Redesigning a nanobody against a chagasin domain protein

The starting design was a 118-residue nanobody, modelled against the strands, loops and short helical stretch of a proteinase inhibitor I42 chagasin domain-containing protein from Methanomicrobiales. Every structure here, and every gain, loss or tie, was computed rather than measured.

Target: MCLLGAGCTSQPTEEGTPTATPTPAETATPAPAAEYVFNETNNNETVTLPAGSEITISLDENPTTGYEWNVTSSAGLEYVNDTYIAPETGLVGAGGVHVWEYTAAEKGAGEFSAIYKRSWEETTGNETTFSMTFTIE

Starting nanobody: QVQLQESGGGLVQPGGSLRLSCAASGSISRIQFMGWYRQVPGKERELVATISSDGKAEFADSARGRFTISRGNAKNTVYLQMNNLKPEDTAVYYCWSYLLGEGGTSTWGQGTQVTVSS

Backbone model:
Amino acid sequence: MCLLGAGCTSQPTEEGTPTATPTPAETATPAPAAEYVFNETNNNETVTLPAGSEITISLDENPTTGYEWNVTSSAGLEYVNDTYIAPETGLVGAGGVHVWEYTAAEKGAGEFSAIYKRSWEETTGNETTFSMTFTIE
Amino acid sequence: QVQLQESGGGLVQPGGSLRLSCAASGSISRIQFMGWYRQVPGKERELVATISSDGKAEFADSARGRFTISRGNAKNTVYLQMNNLKPEDTAVYYCWSYLLGEGGTSTWGQGTQVTVSS
């Protein structure tokens, strides 16, 4: 559909605005359990999700600098596993990604909180942190 | 849990060499990195060298070219070969491991003293 010279623009063939209007409780059926994936962009967010859902949290981490994420709370969440994904080839000094997996097993409140610091240094209050809260239904 | 035990420290003259060893025991399958840090009293602990589980080594500038890091055949032992030692290398050397887990990922040995003095 690009018919004009250098000024060619893709038509904004955006289907109309998202019509996903937040619906008040229009169904009595709880949402089915699903996988939810979060990263640094979700810092300080509160998320509502059904019991039985899986939660994945991915945070950048470079342990060769001595800095590491220390999880200070996972209240209301059931730990499943964690992994470390190494940095891509060719990026000298680049860090990787630490990935934690949880299950939101029971209804209630959940929390994931972590602090990025060197393990031998005392917490000063100026560290990089990550926190999410969950409403598990 | 992983436990780390260092050995190989000691007194050496400038220009000399030492080989540090660190043996890991316990739940070692979750180790992603091992390596060495050092600390002079009153100063911050600093990186010396790291080696990943797949054998990739990285070095601090102060160590590059003089030190090498390697893993033993069973991959639960790491070695730091230190050549052309200088008085500035005098420190307590700590073995370090990075493990997967929820509650903090670094584990440290108790340290081994390296003293470079004439």

Numbering runs sequentially along each chain, without an antibody scheme. The binder's F33, W96 and Y98 gathered around the target's P63, with F33 and Y98 also meeting target Y84. Its CDR3 loop ran along the strands, hydrogen bonding to the target's E68 and D82, while its framework residues Y37, R45 and W108 surrounded target W120. Each new design was made from the best so far, called the parent.

The first design combined E58->S in CDR2 with L100->W in CDR3, a pair best thought of as a predicted downgrade to binding. Position 58 traded a faint contact with target T64 for one with V92. Leucine had rested against the target's D82, T83 and Y84, whereas tryptophan, for all its bulk, kept only T83 and Y84.

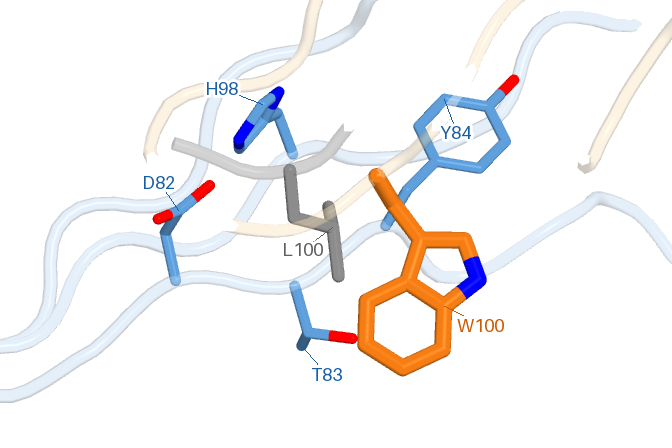
L100->W beside target D82, T83 and Y84, with the old side chain gray, the new one orange and target residues blue. Only one of the repeated predictions is pictured each time, with dashes for its possible hydrogen bonds; only those that persist from model to model count as bonds in the text.

The outcome of F33->V, in CDR1, was a computed loss of binding. Phenylalanine had covered the target's P63, T64 and Y84, but valine made no lasting contact, probably because it was too short. The salt bridge from binder R30 to target D82 also disappeared.

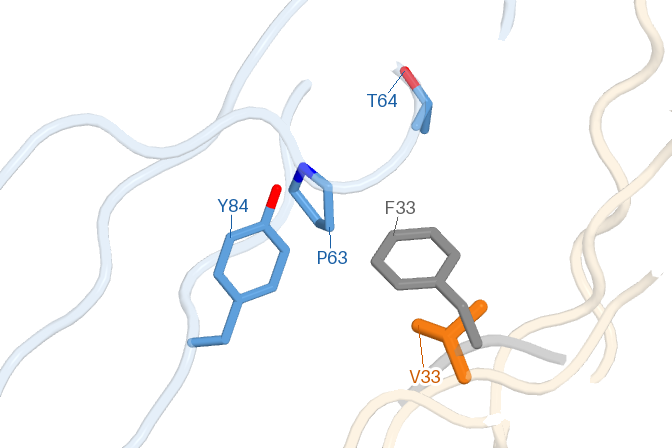
F33->V beside target P63, T64 and Y84.

When T105->N and S106->N were introduced into CDR3, predicted binding weakened. Both original hydroxyls had hydrogen bonded to target E68. N105 only grazed it, and N106 lay against it with just the backbone bond intact. Binder E102 also lost its bonds to target S74 and Y102.

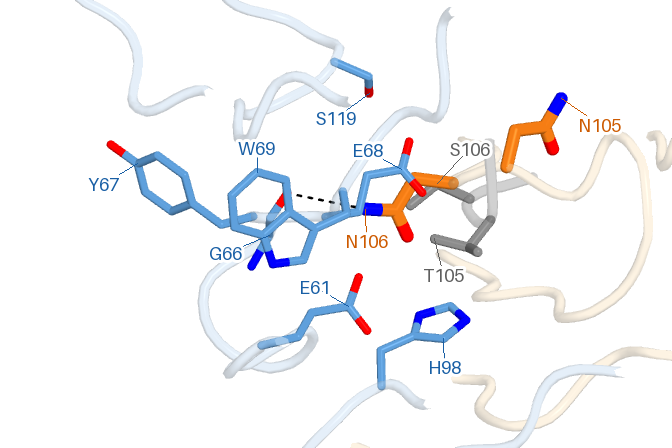
T105->N and S106->N around target E68, W69 and S119.

With L100->N and G103->A applied in CDR3, modelled binding was reduced. The polar asparagine stayed against target D82 but let go of T83 and Y84, and alanine lost glycine's light touch on target N70. The whole pose shifted, and neither change could be blamed alone.

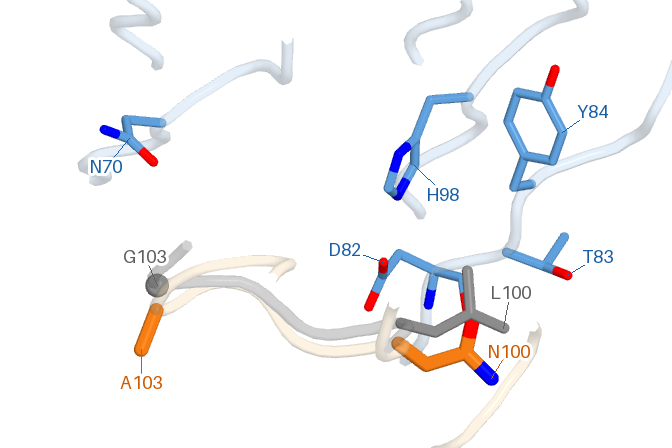
L100->N and G103->A with target N70, D82, T83 and Y84.

T105->L with S106->I amounted to a predicted downgrade. Both positions still met target E68, L105 through a backbone hydrogen bond and I106 through packing, but hydrocarbon side chains cannot donate hydrogen bonds to a carboxylate. In the framework, E44 lost its salt bridge to target R118, and W108 its bond to target S119.

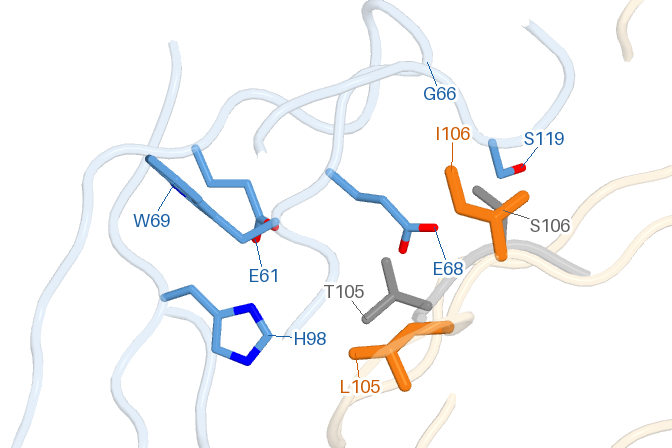
T105->L and S106->I near target E68, W69 and S119.

The result of L100->S with G103->V was a loss of computed binding. Valine found a new contact on target V71, but the small serine only brushed target D82, and binder R30 lost its salt bridge there. The new packing may not have repaid what leucine had supplied.

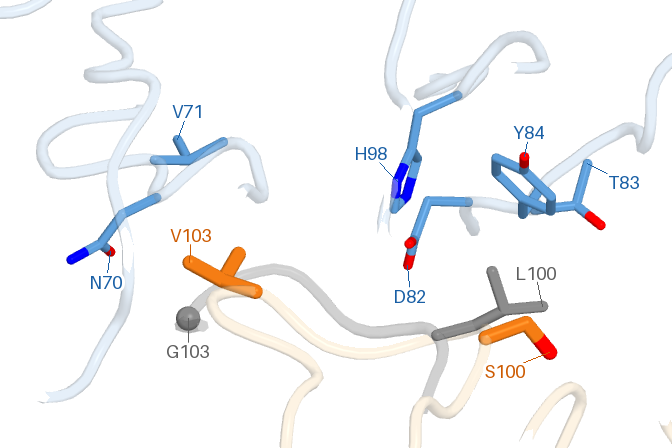
L100->S and G103->V with target V71, D82, T83 and Y84.

When E58->D and L100->I went in, predicted binding stayed about the same. Aspartate skimmed target T64 as glutamate had, and isoleucine held on to target T83 and Y84. New bonds from the CDR3 backbone to target D82 perhaps offset losses that included binder R30's salt bridge. The starting design remained the parent.

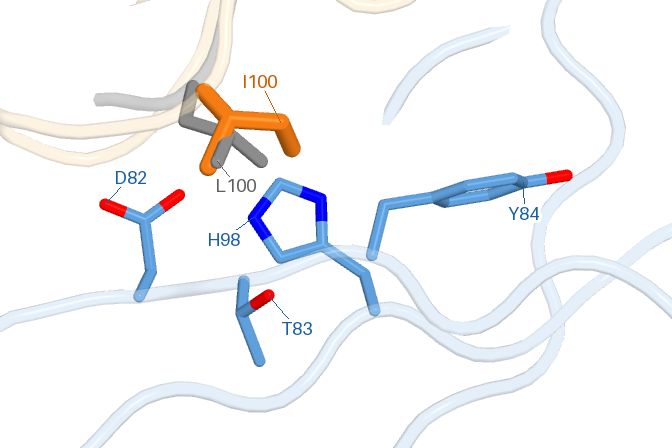
L100->I beside target D82, T83 and Y84.

With E58->Y and the CDR3 change Y98->W applied, modelled binding was enhanced. Where glutamate had hardly reached the target, Y58 lay against its V92 and G93 loop. W98 gave up hydrogen bonds to target E61 and H98 but packed across E61, P63, Y84 and H98. Broader aromatic contact plausibly helped, though the credit could not be divided. This design became the parent.

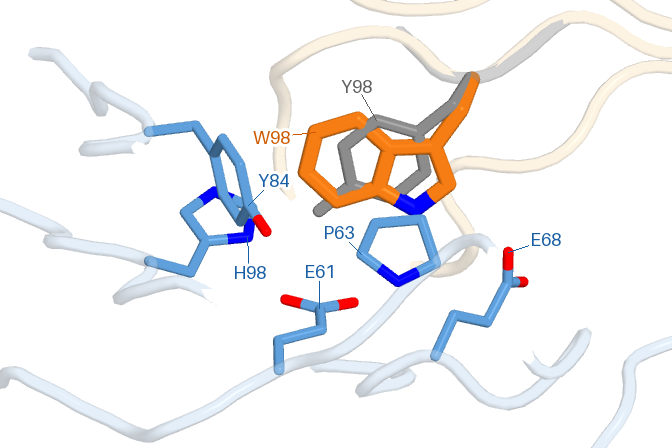
Y98->W among target E61, P63, Y84 and H98.

Q32->Y in CDR1 with E102->Q in CDR3 counted as a predicted upgrade. Q32 had had no stable partner, whereas tyrosine settled against target Y84, adding another ring to that patch. Q102 kept the hydrogen bond to target S73 and the packing on Y79, but lost touch with target Y102. Both changes were carried forward in the new parent.

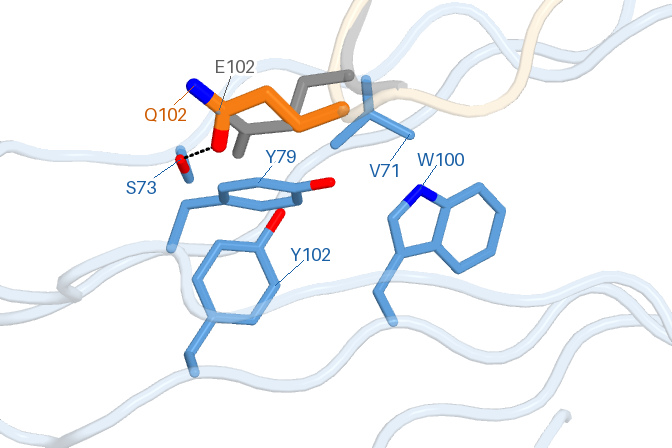
E102->Q near target S73, Y79 and Y102.

The outcome of S106->V was a drop in computed binding. Valine leaned on target E68 without either of serine's hydrogen bonds, and the binder's Y37 and R45 came away from target W120. Together with the earlier asparagine and isoleucine, this single change suggested that the site suited a small hydroxyl.

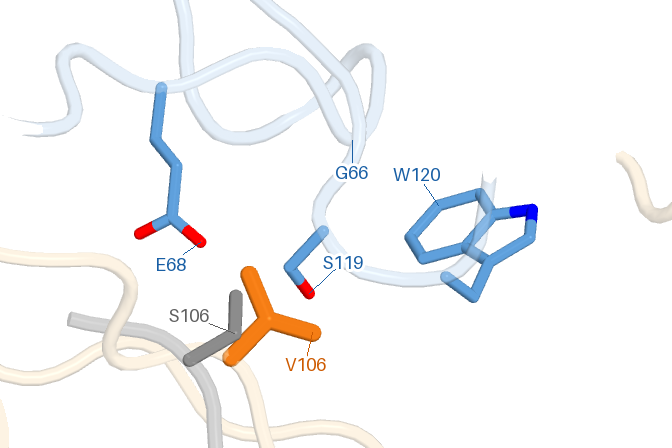
S106->V near target E68, S119 and W120.

When L100->I was introduced by itself, predicted binding weakened. Isoleucine added target D82 and H98 to leucine's contacts with T83 and Y84, so local packing did not explain the result. The cost may have lain elsewhere: binder R30 and E44 lost their salt bridges, and Y37 its bond to the backbone of target P63.

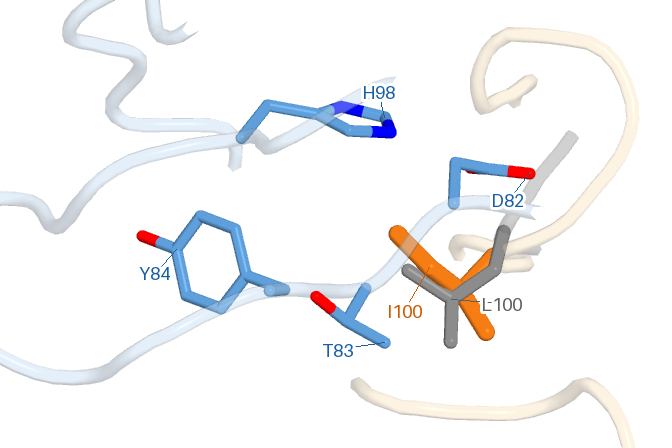
L100->I with target D82, T83, Y84 and H98.

With Y32->S applied, modelled binding was sharply reduced. Serine could not keep tyrosine's hold on target Y84, and the links from binder E44 to target R118 and binder G101 to target W100 went too. Because this change came alone, it was good evidence that the ring at position 32 mattered.

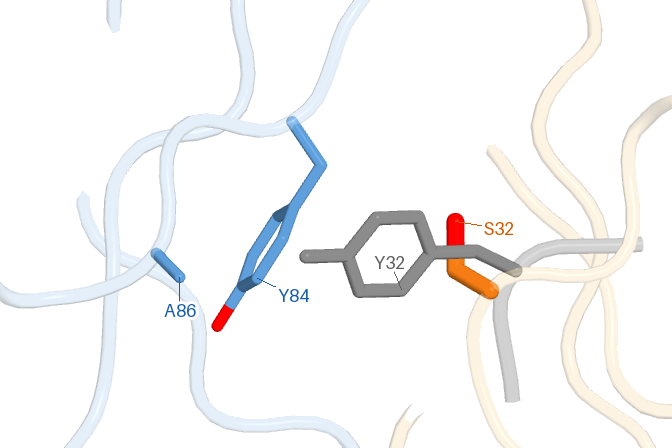
Y32->S beside target Y84 and A86.

Y32->D with G104->D in CDR3 was a steep predicted downgrade. D104 turned glycine's glancing contacts into a hydrogen bond with target N70, but D32 scarcely met target Y84. Losing the ring again seemed a likely cause, and added negative charge may also have suited this acidic surface poorly.

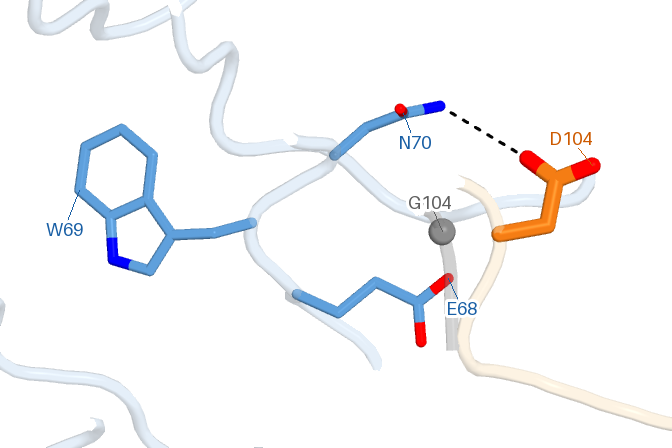
G104->D beside target E68, W69 and N70.

The result of W98->Y with Q102->E, both returns to starting residues, was a large loss of computed binding. Tyrosine regained its hydrogen bonds to target E61 and H98 but no longer packed against Y84 or H98. Glutamate stayed on target Y79 and dropped the bond to S73. At least one of W98 and Q102 therefore appeared important to the parent.

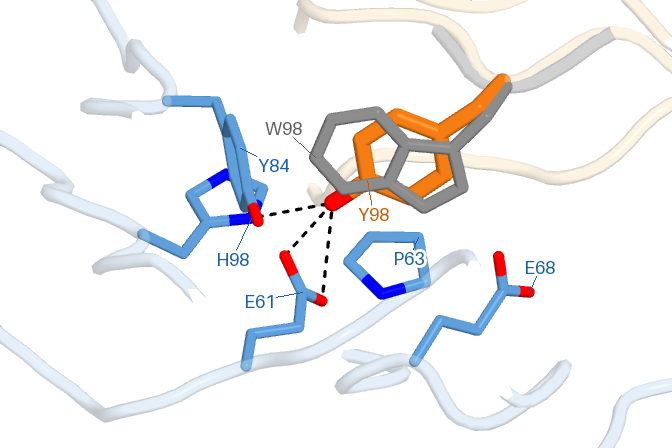
W98->Y among target E61, P63, E68, Y84 and H98.

When F33->A and Q102->S were introduced, predicted binding weakened greatly. The changes removed the ring that had covered target P63, T64 and Y84 and shortened the side chain that had reached target S73 and Y79. The complex could not be modelled reliably, so there were no new contacts to interpret.

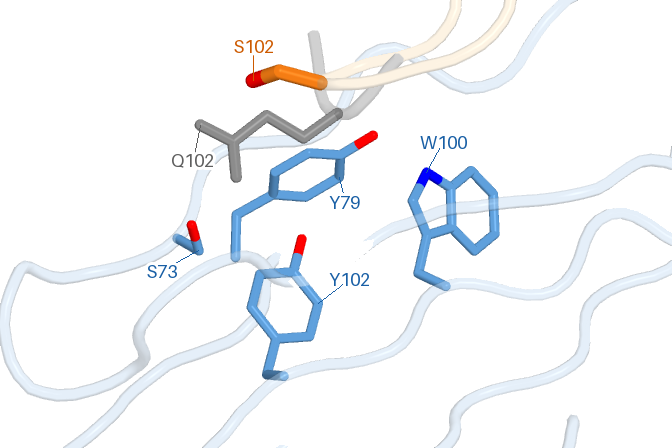
Q102->S, laid onto the parent's pose, near target S73 and Y79.

With F33->L and Y58->R applied, modelled binding was much reduced. Leucine retained target P63 but not T64 or Y84, and arginine left the target's V92 and G93 for T64. Either could have been costly, though every smaller replacement for F33 had now appeared in a poorer design.

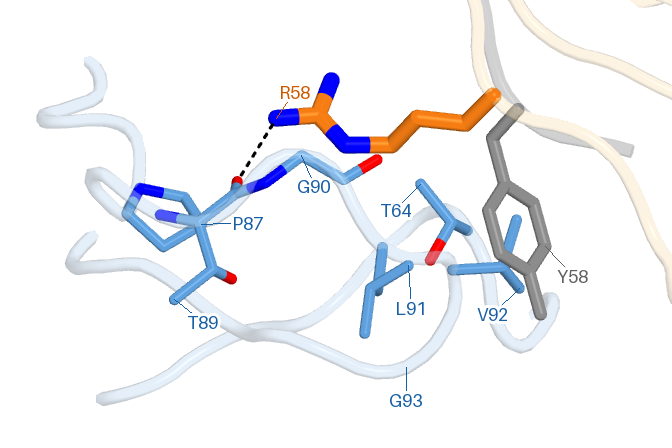
Y58->R near target T64, V92 and G93.

T105->G could be thought of as a predicted upgrade. Glycine surrendered threonine's hydrogen bond to target E68, while binder L100 gained target D82 and H98 and left Y84. The R30 salt bridge and binder G101's bond to target W100 were lost as well. These contacts did not clearly explain the gain, although glycine may have let the loop settle more easily. This design became the parent.

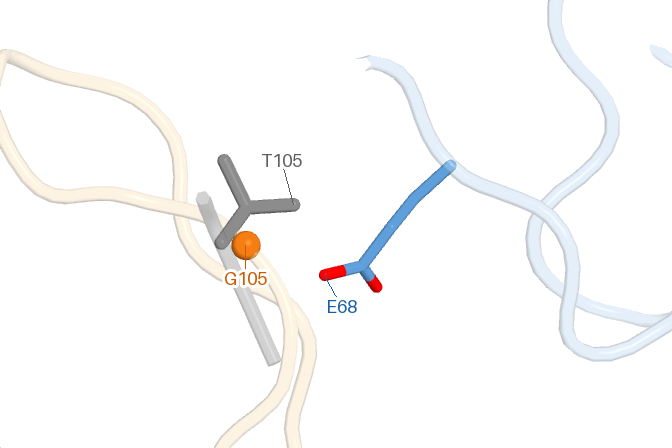
T105->G beside target E68.

The outcome of W98->H was a large loss of predicted binding. The smaller ring lay against target E68 and hydrogen bonded to it, but abandoned the target's E61, P63, Y84 and H98. As with tyrosine here, polar bonding seemed a poor substitute for tryptophan's broad face, and the parent was kept.

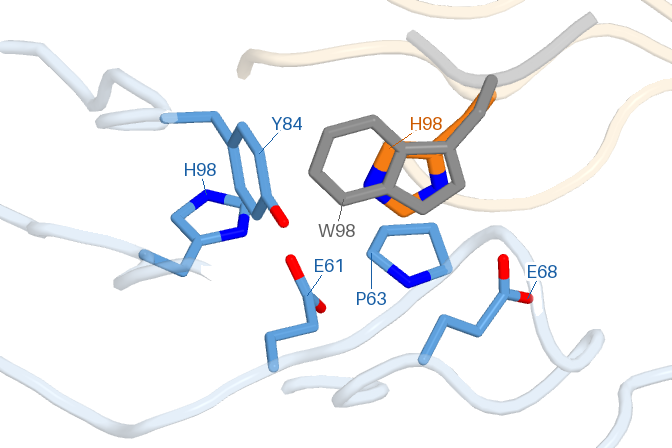
W98->H among target E61, P63, E68, Y84 and H98.

The best design overall carried Q32->Y, E58->Y, Y98->W, E102->Q and T105->G. Its predicted binding was far better than the starting design's, and its interface was modelled with confidence.

Final nanobody: QVQLQESGGGLVQPGGSLRLSCAASGSISRIYFMGWYRQVPGKERELVATISSDGKAYFADSARGRFTISRGNAKNTVYLQMNNLKPEDTAVYYCWSWLLGQGGGSTWGQGTQVTVSS

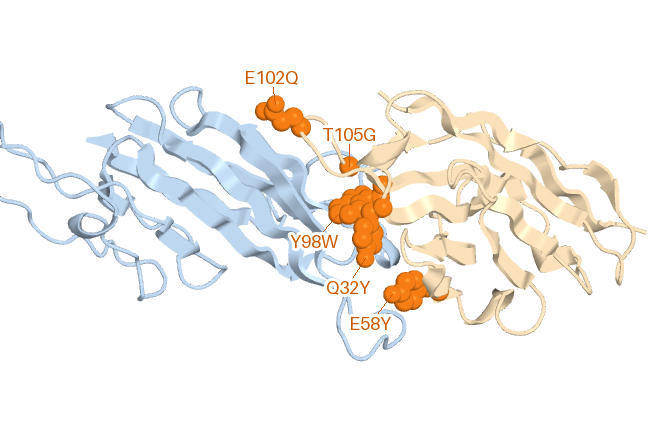
The whole final complex, with the target pale blue, the binder pale orange and side chains that differ from the start as orange spheres.

Above all, the predictions favored aromatic cover for the target's P63 and Y84 patch, supplied by the binder's Y32, F33 and W98 alongside W96. They also favored serine at binder position 106 to bond with target E68, glycine at 105, and a medium-sized hydrophobic residue at 100, preferably leucine. Binder Y58 on target V92 and binder Q102 on target Y79 belonged to the best design, though neither was tested alone. The framework residues that met target W120 and R118 were never varied.

The changes to avoid, by these predictions, were shrinking the rings at binder positions 32, 33 and 98, removing the hydroxyl at 106, and probably putting a small polar or very bulky residue at 100. Designs that gained a hydrogen bond while giving up aromatic packing on target Y84 fared much worse.